# Reshaping an antibody Fv against a phage PVL protein

The target was a phage PVL protein from an unclassified Sepunavirus, or possibly one domain of it: MVKIKRKIEMALPELIEYVWKNNIKEKTFYSNLDNSCVRFNRFQTVFIDDPINKDETFTVEVEEEITEKTKLDSVLEIYTNLDYTKSKFPDIHKSVSINDILGYTSNRIVTKCIYLVNEDDTMTLIWKDGELVK

The starting binder was this antibody Fv: VH: EVQLVQSGAEVKKPGESLKISCKGSGYTFTDYLIGWVRQMPGKGLEWMGIIDPDDSDARYSPSFQGQVTISADKSISTAYLQWSSLKASDTAMYYCARLRLPDTSYDFWGQGTLVTVSS VL: DIQMTQSPSSLSASVGDRVTITCRASQSVRKKLNWYQQKPGKAPKLLIYAASNLQSGVPSRFSGSGSGTDFTLTISSLQPEDFATYYCQQSFLLPFTFGQGTKVEVK

Folding the sequences together gives this model.
């Protein structure tokens, strides 16, 4: 299963639960409101260095398994067009899901594969011949 | 230097046949598709059809299906547009253009062939 | 067939003006949208391919944007040689189709 990283906002209890469940170590988080600091050491001990109101949130990068509905920042589609049987066509899509790409298809367009374009300019195959890559 | 050179202007009468040509040079002719575009006097551009010169597979706009024949002879790097029986309404400028893949754009155009059909 | 509708059909502009021409497709053409310039008595010339890519040899004052059904050609600062007719053309599905054209004239 291909996973992507997403930024989500968590309240302090959610943050602590997430960090402990995912074995995150040696990391500092700053409140979105005032940069109040919450730290985790190499033993996952939490230090709440500043007062935190219950309404304060922290932006956290999490991993999420993709589905055909997941919006993806940058993807490369390779398709064939039955009007041009000798050629494969690349299209770059931004901020779309796999379902969005397949919805752009007519009965003369056959999507062959879809790659996630990573921030380091590598590509990861995520969908091929009708299925998510396992 | 890439060039598409079309045959010269034609003056014809209704009912006559005509075959105009488009010769490509400066590139590998069979690597590109060739399209034909009509422009009636004072009007916009109309796509007529396209041919893969490697296997002579031609595809037509529904508006031109059965009205013209698009063909190619890859041995002499030439595409053709042909009428068996011209009509006065065929009076127009006709362009060939090569299709670049995968972006599907017409990156080089012939100079045009003016066809005049009048009695 | 995919119908392409350009707006405006004509416009008057002065040298130095910013010119914007729009093109709407009756259904998605993804980014398979090309822009051509045509001067009287001359063949069309490719300006922009795949919605936003500048063809080699075309001045950088030309730009294209859009995807799906709505597309724009922009000339940032009109020059005397830019007075011409402009066509959009979808190349996603056969039959390819052109917009009706936009004539850019001297004011």
């Amino acid at each position: 299963m291909v996973k992507i990283k997403r930024k989500i906002e968590m309240a302090l209890p959610e943050l602590i639960e997430y960090v402990w469940k995912n074995n995150i170590k040696e990391k500092t988080f700053y409140s979105n409101l005032d940069n109040s600091c919450v730290r985790f050491n190499r033993f996952q001990t939490v230090f709440i260095d500043d007062p935190i109101n219950k309404d304060e949130t922290f932006t956290v990068e999490v991993e999420e398994e993709i589905t055909e509905k997941t919006k993806l920042d940058s993807v490369l589609e390779i398709y064939t067009n039955l009007d041009y049987t000798k050629s494969k066509f690349p299209d770059i899509h931004k901020s779309v899901s796999i379902n969005d790409i397949l919805g752009y298809t007519s009965n003369r367009i056959v999507t062959k594969c879809i790659y996630l374009v990573n921030e380091d300019d590598t590509m990861t195959l995520i969908w091929k011949d009708g299925e998510l890559v396992k | 230097e890439v060039q598409l050179v079309q045959s010269g202007a034609e003056v014809k009468k209704p009912g006559e046949s005509l075959k105009i040509s488009c010769k490509g040079s400066g590139y590998t002719f069979t690597d590109y598709l060739i399209g034909w575009v009509r422009q009636m006097p004072g009007k916009g551009l109309e796509w007529m059809g396209i041919i893969d010169p490697d296997d002579s597979d031609a595809r037509y706009s529904p508006s031109f299906q059965g009205q013209v024949t698009i063909s190619a002879d890859k041995s002499i790097s030439t595409a053709y547009l042909q009428w068996s029986s011209l009509k006065a309404s065929d009076t127009a400028m006709y362009y060939c253009a090569r299709l670049r893949l995968p972006d599907t754009s017409y990156d080089f155009w012939g100079q045009g062939t003016l066809v005049t059909v009048s009695s | 067939d995919i119908q392409m509708t350009q707006s405006p059909s004509s416009l008057s502009a002065s040298v130095g003006d910013r010119v914007t021409i729009t093109c709407r497709a009756s259904q998605s053409v993804r980014k398979k949208l090309n822009w051509y310039q045509q001067k009287p008595g001359k063949a069309p010339k490719l300006l922009i391919y795949a919605a936003s890519n500048l063809q080699s040899g075309v001045p950088s004052r030309f730009s294209g944007s859009g995807s799906g059904t709505d597309f724009t050609l922009t000339i940032s600062s009109l020059q005397p040689e830019d007075f011409a007719t402009y066509y959009c053309q979808q190349s996603f599905l056969l039959p390819f189709t052109f917009g009706q054209g936009t004539k850019v004239e001297v004011k």

The site centred on a target loop running from L82 to K88. Flanking strands supplied E77, Y79, N81 and F89 to H93, with helical Y104 and its neighbours through I109 alongside. Binder residues here carry a VH or VL label, and unlabelled ones belong to the target. Numbering is sequential along each chain, not an antibody scheme.

All structures and effects on binding were a prediction model's estimates, not measurements.

## CDR-H3 and the light-chain loops

The first variant combined VH L101Q and VH P102F, where the leucine had rested against F89 and the proline against P90. The prediction for binding was flat, so the starting design stayed. The glutamine hydrogen-bonded to S87 and the phenylalanine took over at P90, while VH L99 lost touch with Y84. Gains and losses may have cancelled.

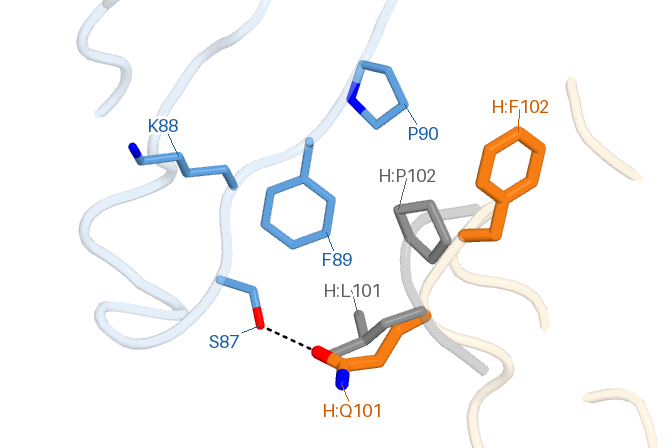
VH L101Q and VH P102F near S87, F89 and P90, with old side chains gray, new ones orange and target residues blue. Each close-up shows one of several predicted models, with close polar atoms joined by dashes; only those that persist from model to model count as bonds in the text.

Next, VH L101V shortened the leucine at F89, and VL L93E replaced one lying against R108 and I109. Predicted affinity worsened, and the model could not place the binder reliably. Valine may have fallen short of F89, or a charge may have suited I109 poorly.

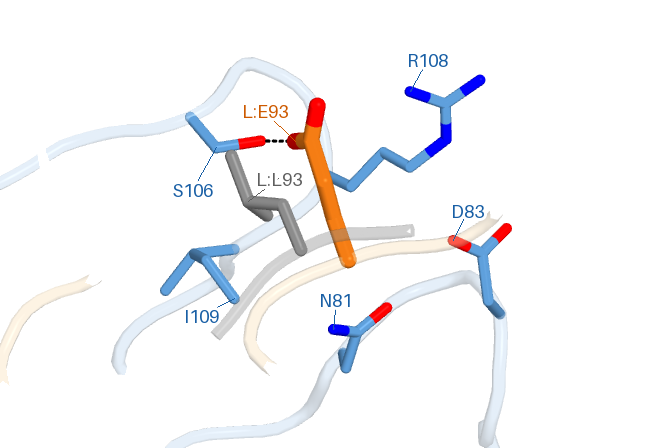
VL L93E near D83, R108 and I109.

VH R59H altered an arginine that grazed L82 and D83, while VL R30Y removed one salt-bridged to E77 and D91. After these changes, the binder was expected to bind far more loosely. No dependable pose emerged, but tyrosine has no positive charge to offer that acidic pair.

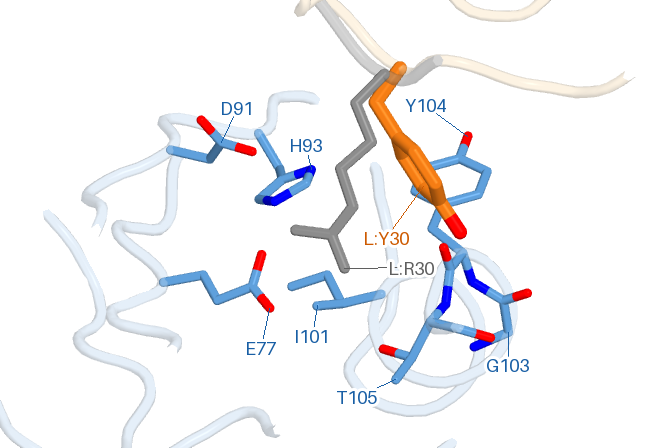
VL R30Y near E77, D91 and Y104, with the variant laid onto the earlier design's pose.

VH P102R replaced the proline against P90, and VL K32F a lysine that brushed Y79, F89, P90 and D91. The modelled grip was far looser than that of the best design so far, with no settled pose. A long, charged arginine may have been a poor partner for P90.

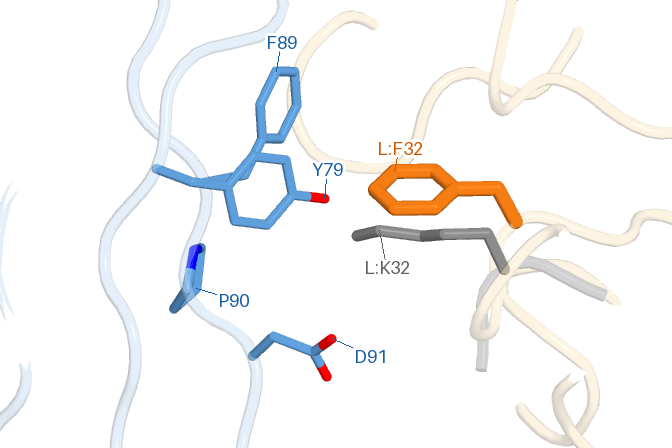
VL K32F beside Y79, F89, P90 and D91.

VL R30K swapped the arginine at E77 and D91 for lysine, and VL L93S shrank the leucine at R108 and I109. Predicted binding was severely impaired, and the pose was uncertain. Keeping the charge did not save this pair: lysine lacks arginine's broad hydrogen-bonding head, and serine offers little nonpolar surface, so either could have mattered.

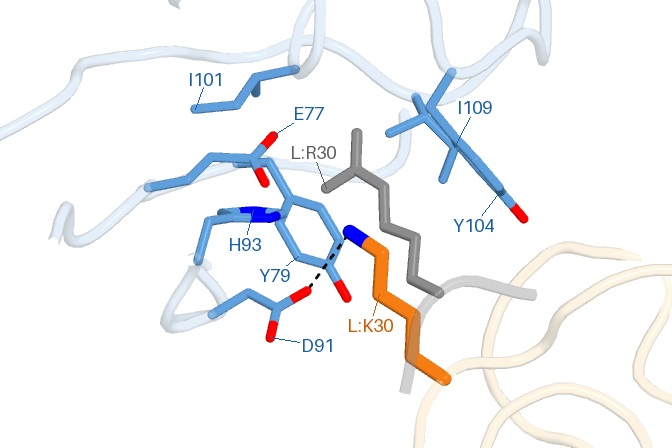
VL R30K near E77, Y79 and D91.

## Around Y84 and K86

VL N53S changed a residue with no lasting target contact, and VL F96V trimmed a ring pressed against Y84. The prediction for binding was up, and this became the best design so far. The serine stayed clear of the target, and the valine only skimmed Y84. VL S91 gained a backbone hydrogen bond to Y84 and VL R30 settled against Y79, although VH L33 eased off Y84 and VH R59 neared the like-charged R108. The smaller side chain may have let Y84 seat better, but neither change was tested alone.

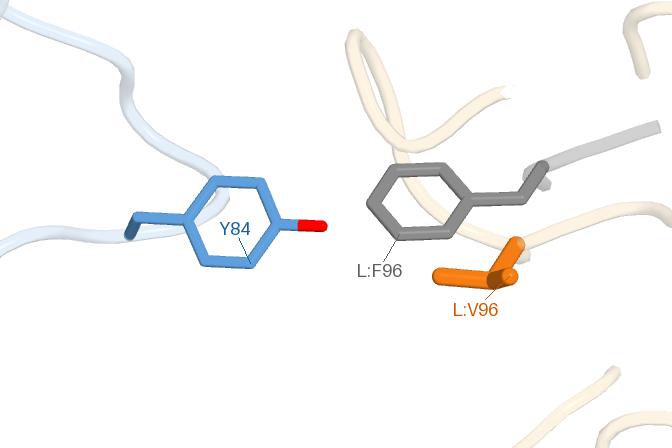
VL F96V beside Y84.

On that new base, VL R30N replaced the arginine at E77, D91 and Y79. VL L94Y replaced a leucine that touched D83 and Y84 and bonded to D83 through its backbone. Predicted affinity was maintained, and the best design so far stood. The asparagine hydrogen-bonded to D91 and Y104. The tyrosine kept the leucine's contacts and added hydrogen bonds to R108 and the backbone of D83, while VH R59 left R108. These gains may have offset the lost salt bridges.

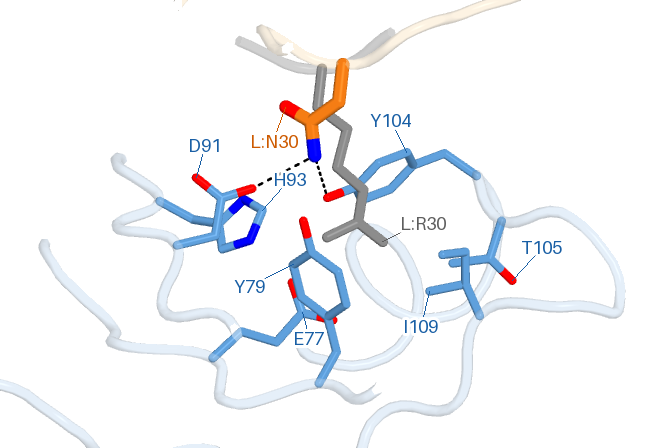
VL R30N near E77, D91 and Y104.

VH D52G removed a salt bridge to K86, and VL K32W enlarged the lysine skimming Y79 and F89. Afterwards, the binder was expected to bind as before, so neither change was kept. The glycine made no lasting contact, but VH D54 picked up K86, probably covering the loss. The tryptophan hydrogen-bonded to Y79 and lay against F89, so an aromatic ring could fit here.

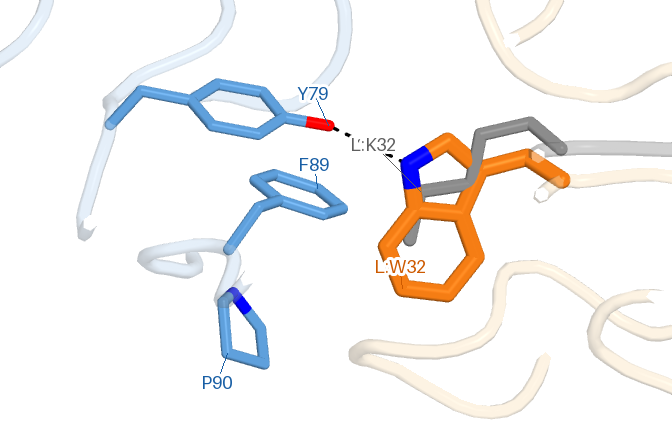
VL K32W beside Y79, F89 and P90.

VH D55A removed another aspartate paired with K86, and VL L94P replaced the leucine at D83 and Y84. The modelled grip was looser than that of the best design so far. The alanine hardly reached K86. The proline touched N81, D83 and R108 but lost Y84 and the backbone bond to D83, plausibly because proline has no backbone NH. New contacts, including a salt bridge from VL K32 to D91, apparently did not compensate.

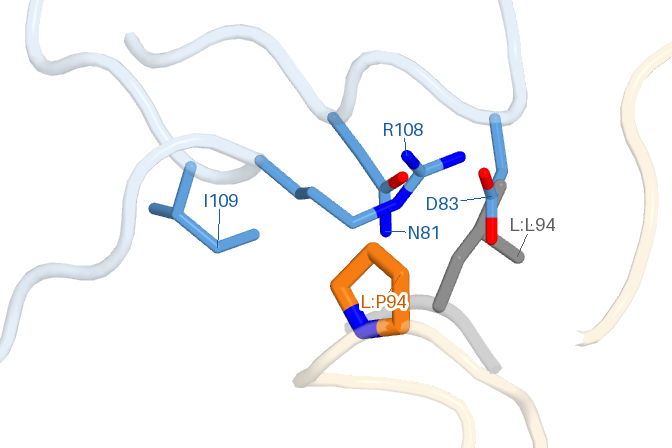
VL L94P near N81, D83 and R108, with the old binder laid onto the new pose.

## The F89 patch and the acidic pair

VH L33N changed a leucine now only grazing Y84, and VH P102V the proline lying across F89 and P90. Predicted binding was impaired. The asparagine found no partner, and the valine merely brushed F89. VH L101 also left F89, and VL S91 lost its bond to Y84. A ring at VH 102 may help seat the loop on this nonpolar patch.

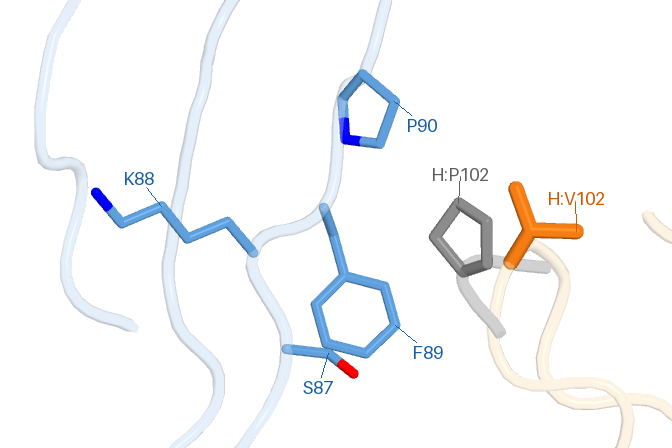
VH P102V near F89 and P90.

VL R30V replaced the arginine at E77, D91 and Y79, while VL L94R replaced the leucine at D83 and Y84. The prediction for binding was sharply down, with no trustworthy pose. Valine cannot hydrogen-bond to the acids through its side chain, and the new arginine may have been repelled by R108.

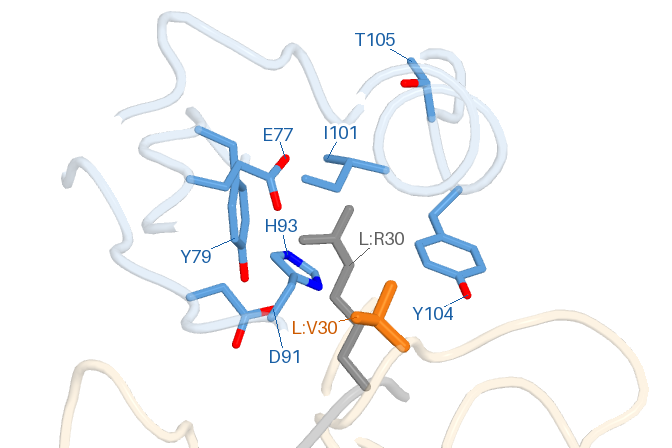
VL R30V near E77, Y79 and D91.

VH L33T altered the marginal contact with Y84, and VL R30F put a ring in place of the salt-bridging arginine. Predicted affinity worsened. The threonine held no contact, the phenylalanine leaned on Y104 instead, and VL F92 lost Y79. Aromatic stacking was probably poor compensation for abandoning E77 and D91.

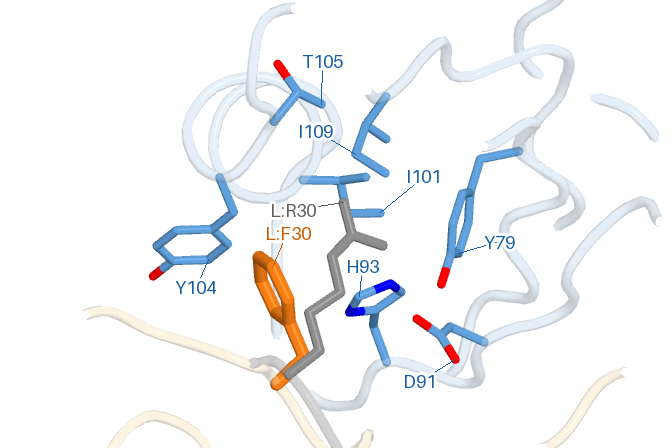
VL R30F near Y79, D91 and Y104.

VH T104R replaced a threonine nestled against Y84 and F89, alongside VL R30L at the acidic pair. After these changes, the binder was expected to bind much more loosely, and its position was unresolved. Arginine may have crowded the aromatic rings, while leucine had nothing polar to offer the acids.

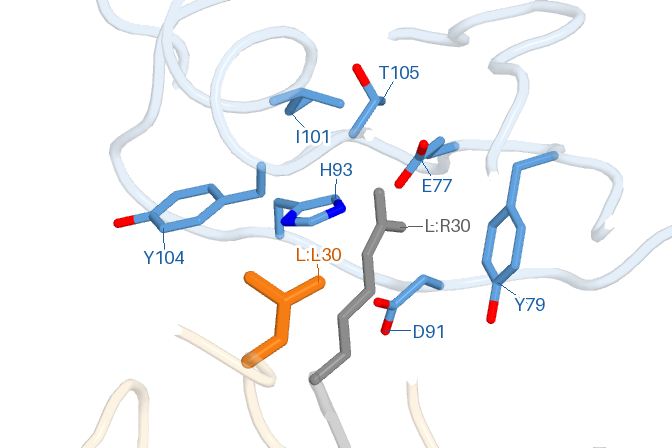
VL R30L near E77, Y79 and D91.

## CDR-L3 and the heavy-chain contacts

VH Y106F changed a residue with no regular target contact, and VL S91V a serine whose backbone bonded to Y84. The modelled grip tightened, making this the best design so far. The phenylalanine stayed off the target, and the valine kept the bond. VL L94 gained a backbone bond to R108, VL R30 reached Y104, and VH R59 moved away from R108. Both changes removed a hydroxyl and may have improved packing within the binder, though the contacts did not show which mattered.

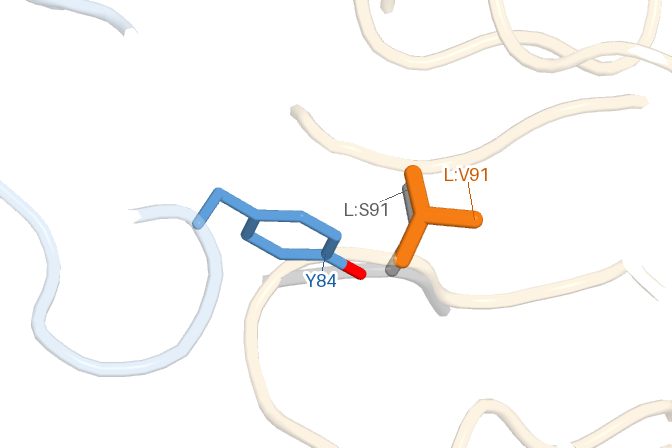
VL S91V beside Y84.

With both carried forward, VH L33I altered the leucine grazing Y84, and VH P102N the proline on F89 and P90. Predicted binding was badly impaired. Neither new residue held a contact, VH L101 lost F89, and VH T104 shifted from Y84 to F89. As with valine, giving up the ring may have unseated CDR-H3.

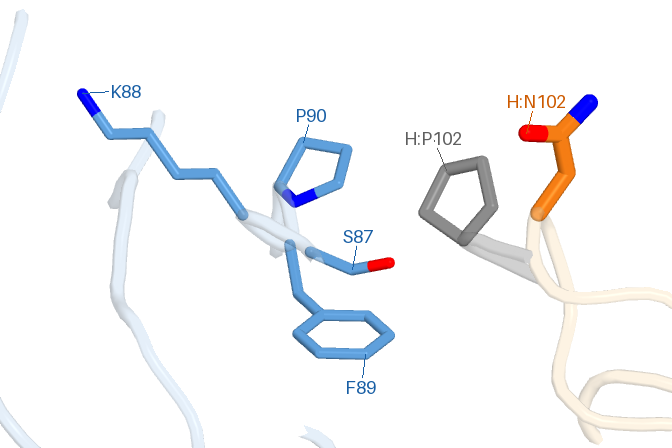
VH P102N near F89 and P90.

VH R59Y replaced the arginine skirting L82, D83 and T85. VL L94I replaced the leucine that touched D83 and Y84 and made backbone bonds to D83 and R108. The prediction for binding was far down. The tyrosine made no lasting contact, and the isoleucine kept everything except the bond to R108. These modest differences did not explain so large a drop.

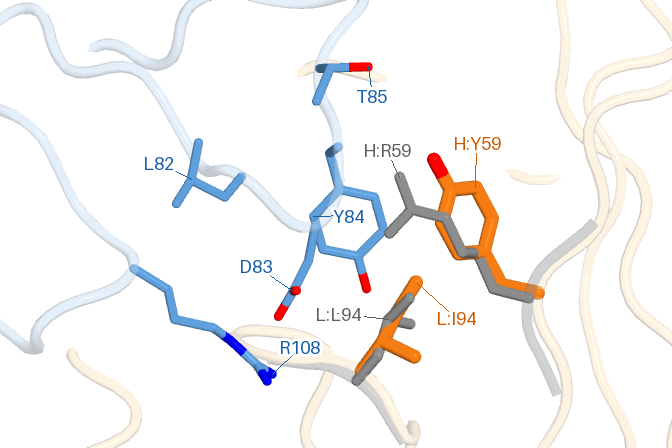
VL L94I and VH R59Y near D83, Y84, T85 and R108.

VL F92M replaced a phenylalanine that lay against Y79 and I109 and bonded to N81 through its backbone, while VL L94A cut back the leucine at D83, Y84 and R108. Predicted affinity worsened greatly. The methionine lost Y79, the alanine lost Y84 and the bond to R108, and VL V91 no longer bonded to Y84. Together, the changes probably left too little bulk against the target's tyrosines.

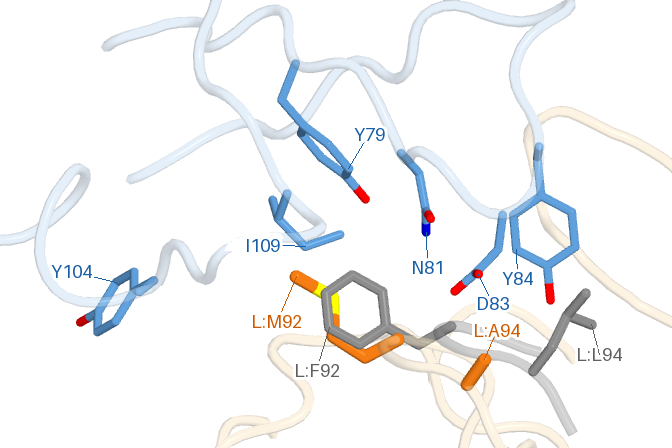
VL F92M and VL L94A near Y79, N81, D83 and Y84.

## What this target wants

The best design overall carried VH Y106F with VL N53S, VL S91V and VL F96V: VH: EVQLVQSGAEVKKPGESLKISCKGSGYTFTDYLIGWVRQMPGKGLEWMGIIDPDDSDARYSPSFQGQVTISADKSISTAYLQWSSLKASDTAMYYCARLRLPDTSFDFWGQGTLVTVSS VL: DIQMTQSPSSLSASVGDRVTITCRASQSVRKKLNWYQQKPGKAPKLLIYAASSLQSGVPSRFSGSGSGTDFTLTISSLQPEDFATYYCQQVFLLPVTFGQGTKVEVK

It was predicted to bind far better than the start, with moderate confidence in its interface.

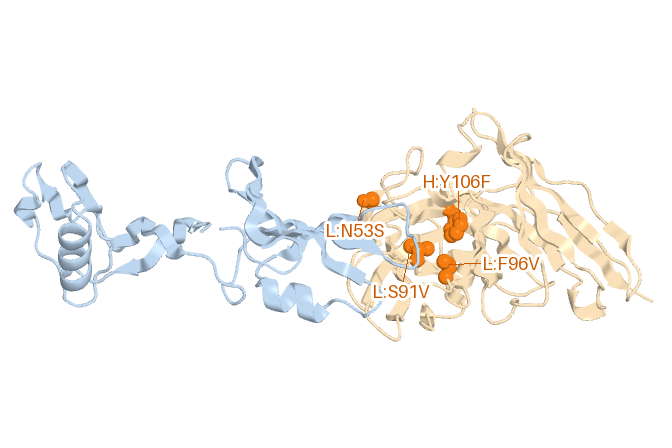
The final complex, with the target pale blue, the binder pale orange and the changed side chains as orange spheres.

The predictions favored a CDR-L3 whose backbone at VL 91, VL 92 and VL 94 bonded to Y84, N81, D83 and R108. They favored phenylalanine at VL 92 against Y79 and I109, leucine at VL 93 against R108, leucine or possibly tyrosine at VL 94, and compact valines at VL 91 and VL 96. Arginine at VL 30 suited E77 and D91, with hydrogen-bonding asparagine the only replacement in a variant that held level.

On the heavy chain, they favored aspartates around K86, VH L99 and VH T104 against Y84, VH L101 against F89, and a ring at VH 102 over P90.

Since changes came in pairs, the warnings are tentative. The predictions argued against nonpolar or aromatic residues at VL 30, polar ones at VL 93, proline, alanine or arginine at VL 94, and arginine at VH 102 or VH 104. Every variant that replaced VH L33 or VH R59 also fared worse, despite those residues' light contacts.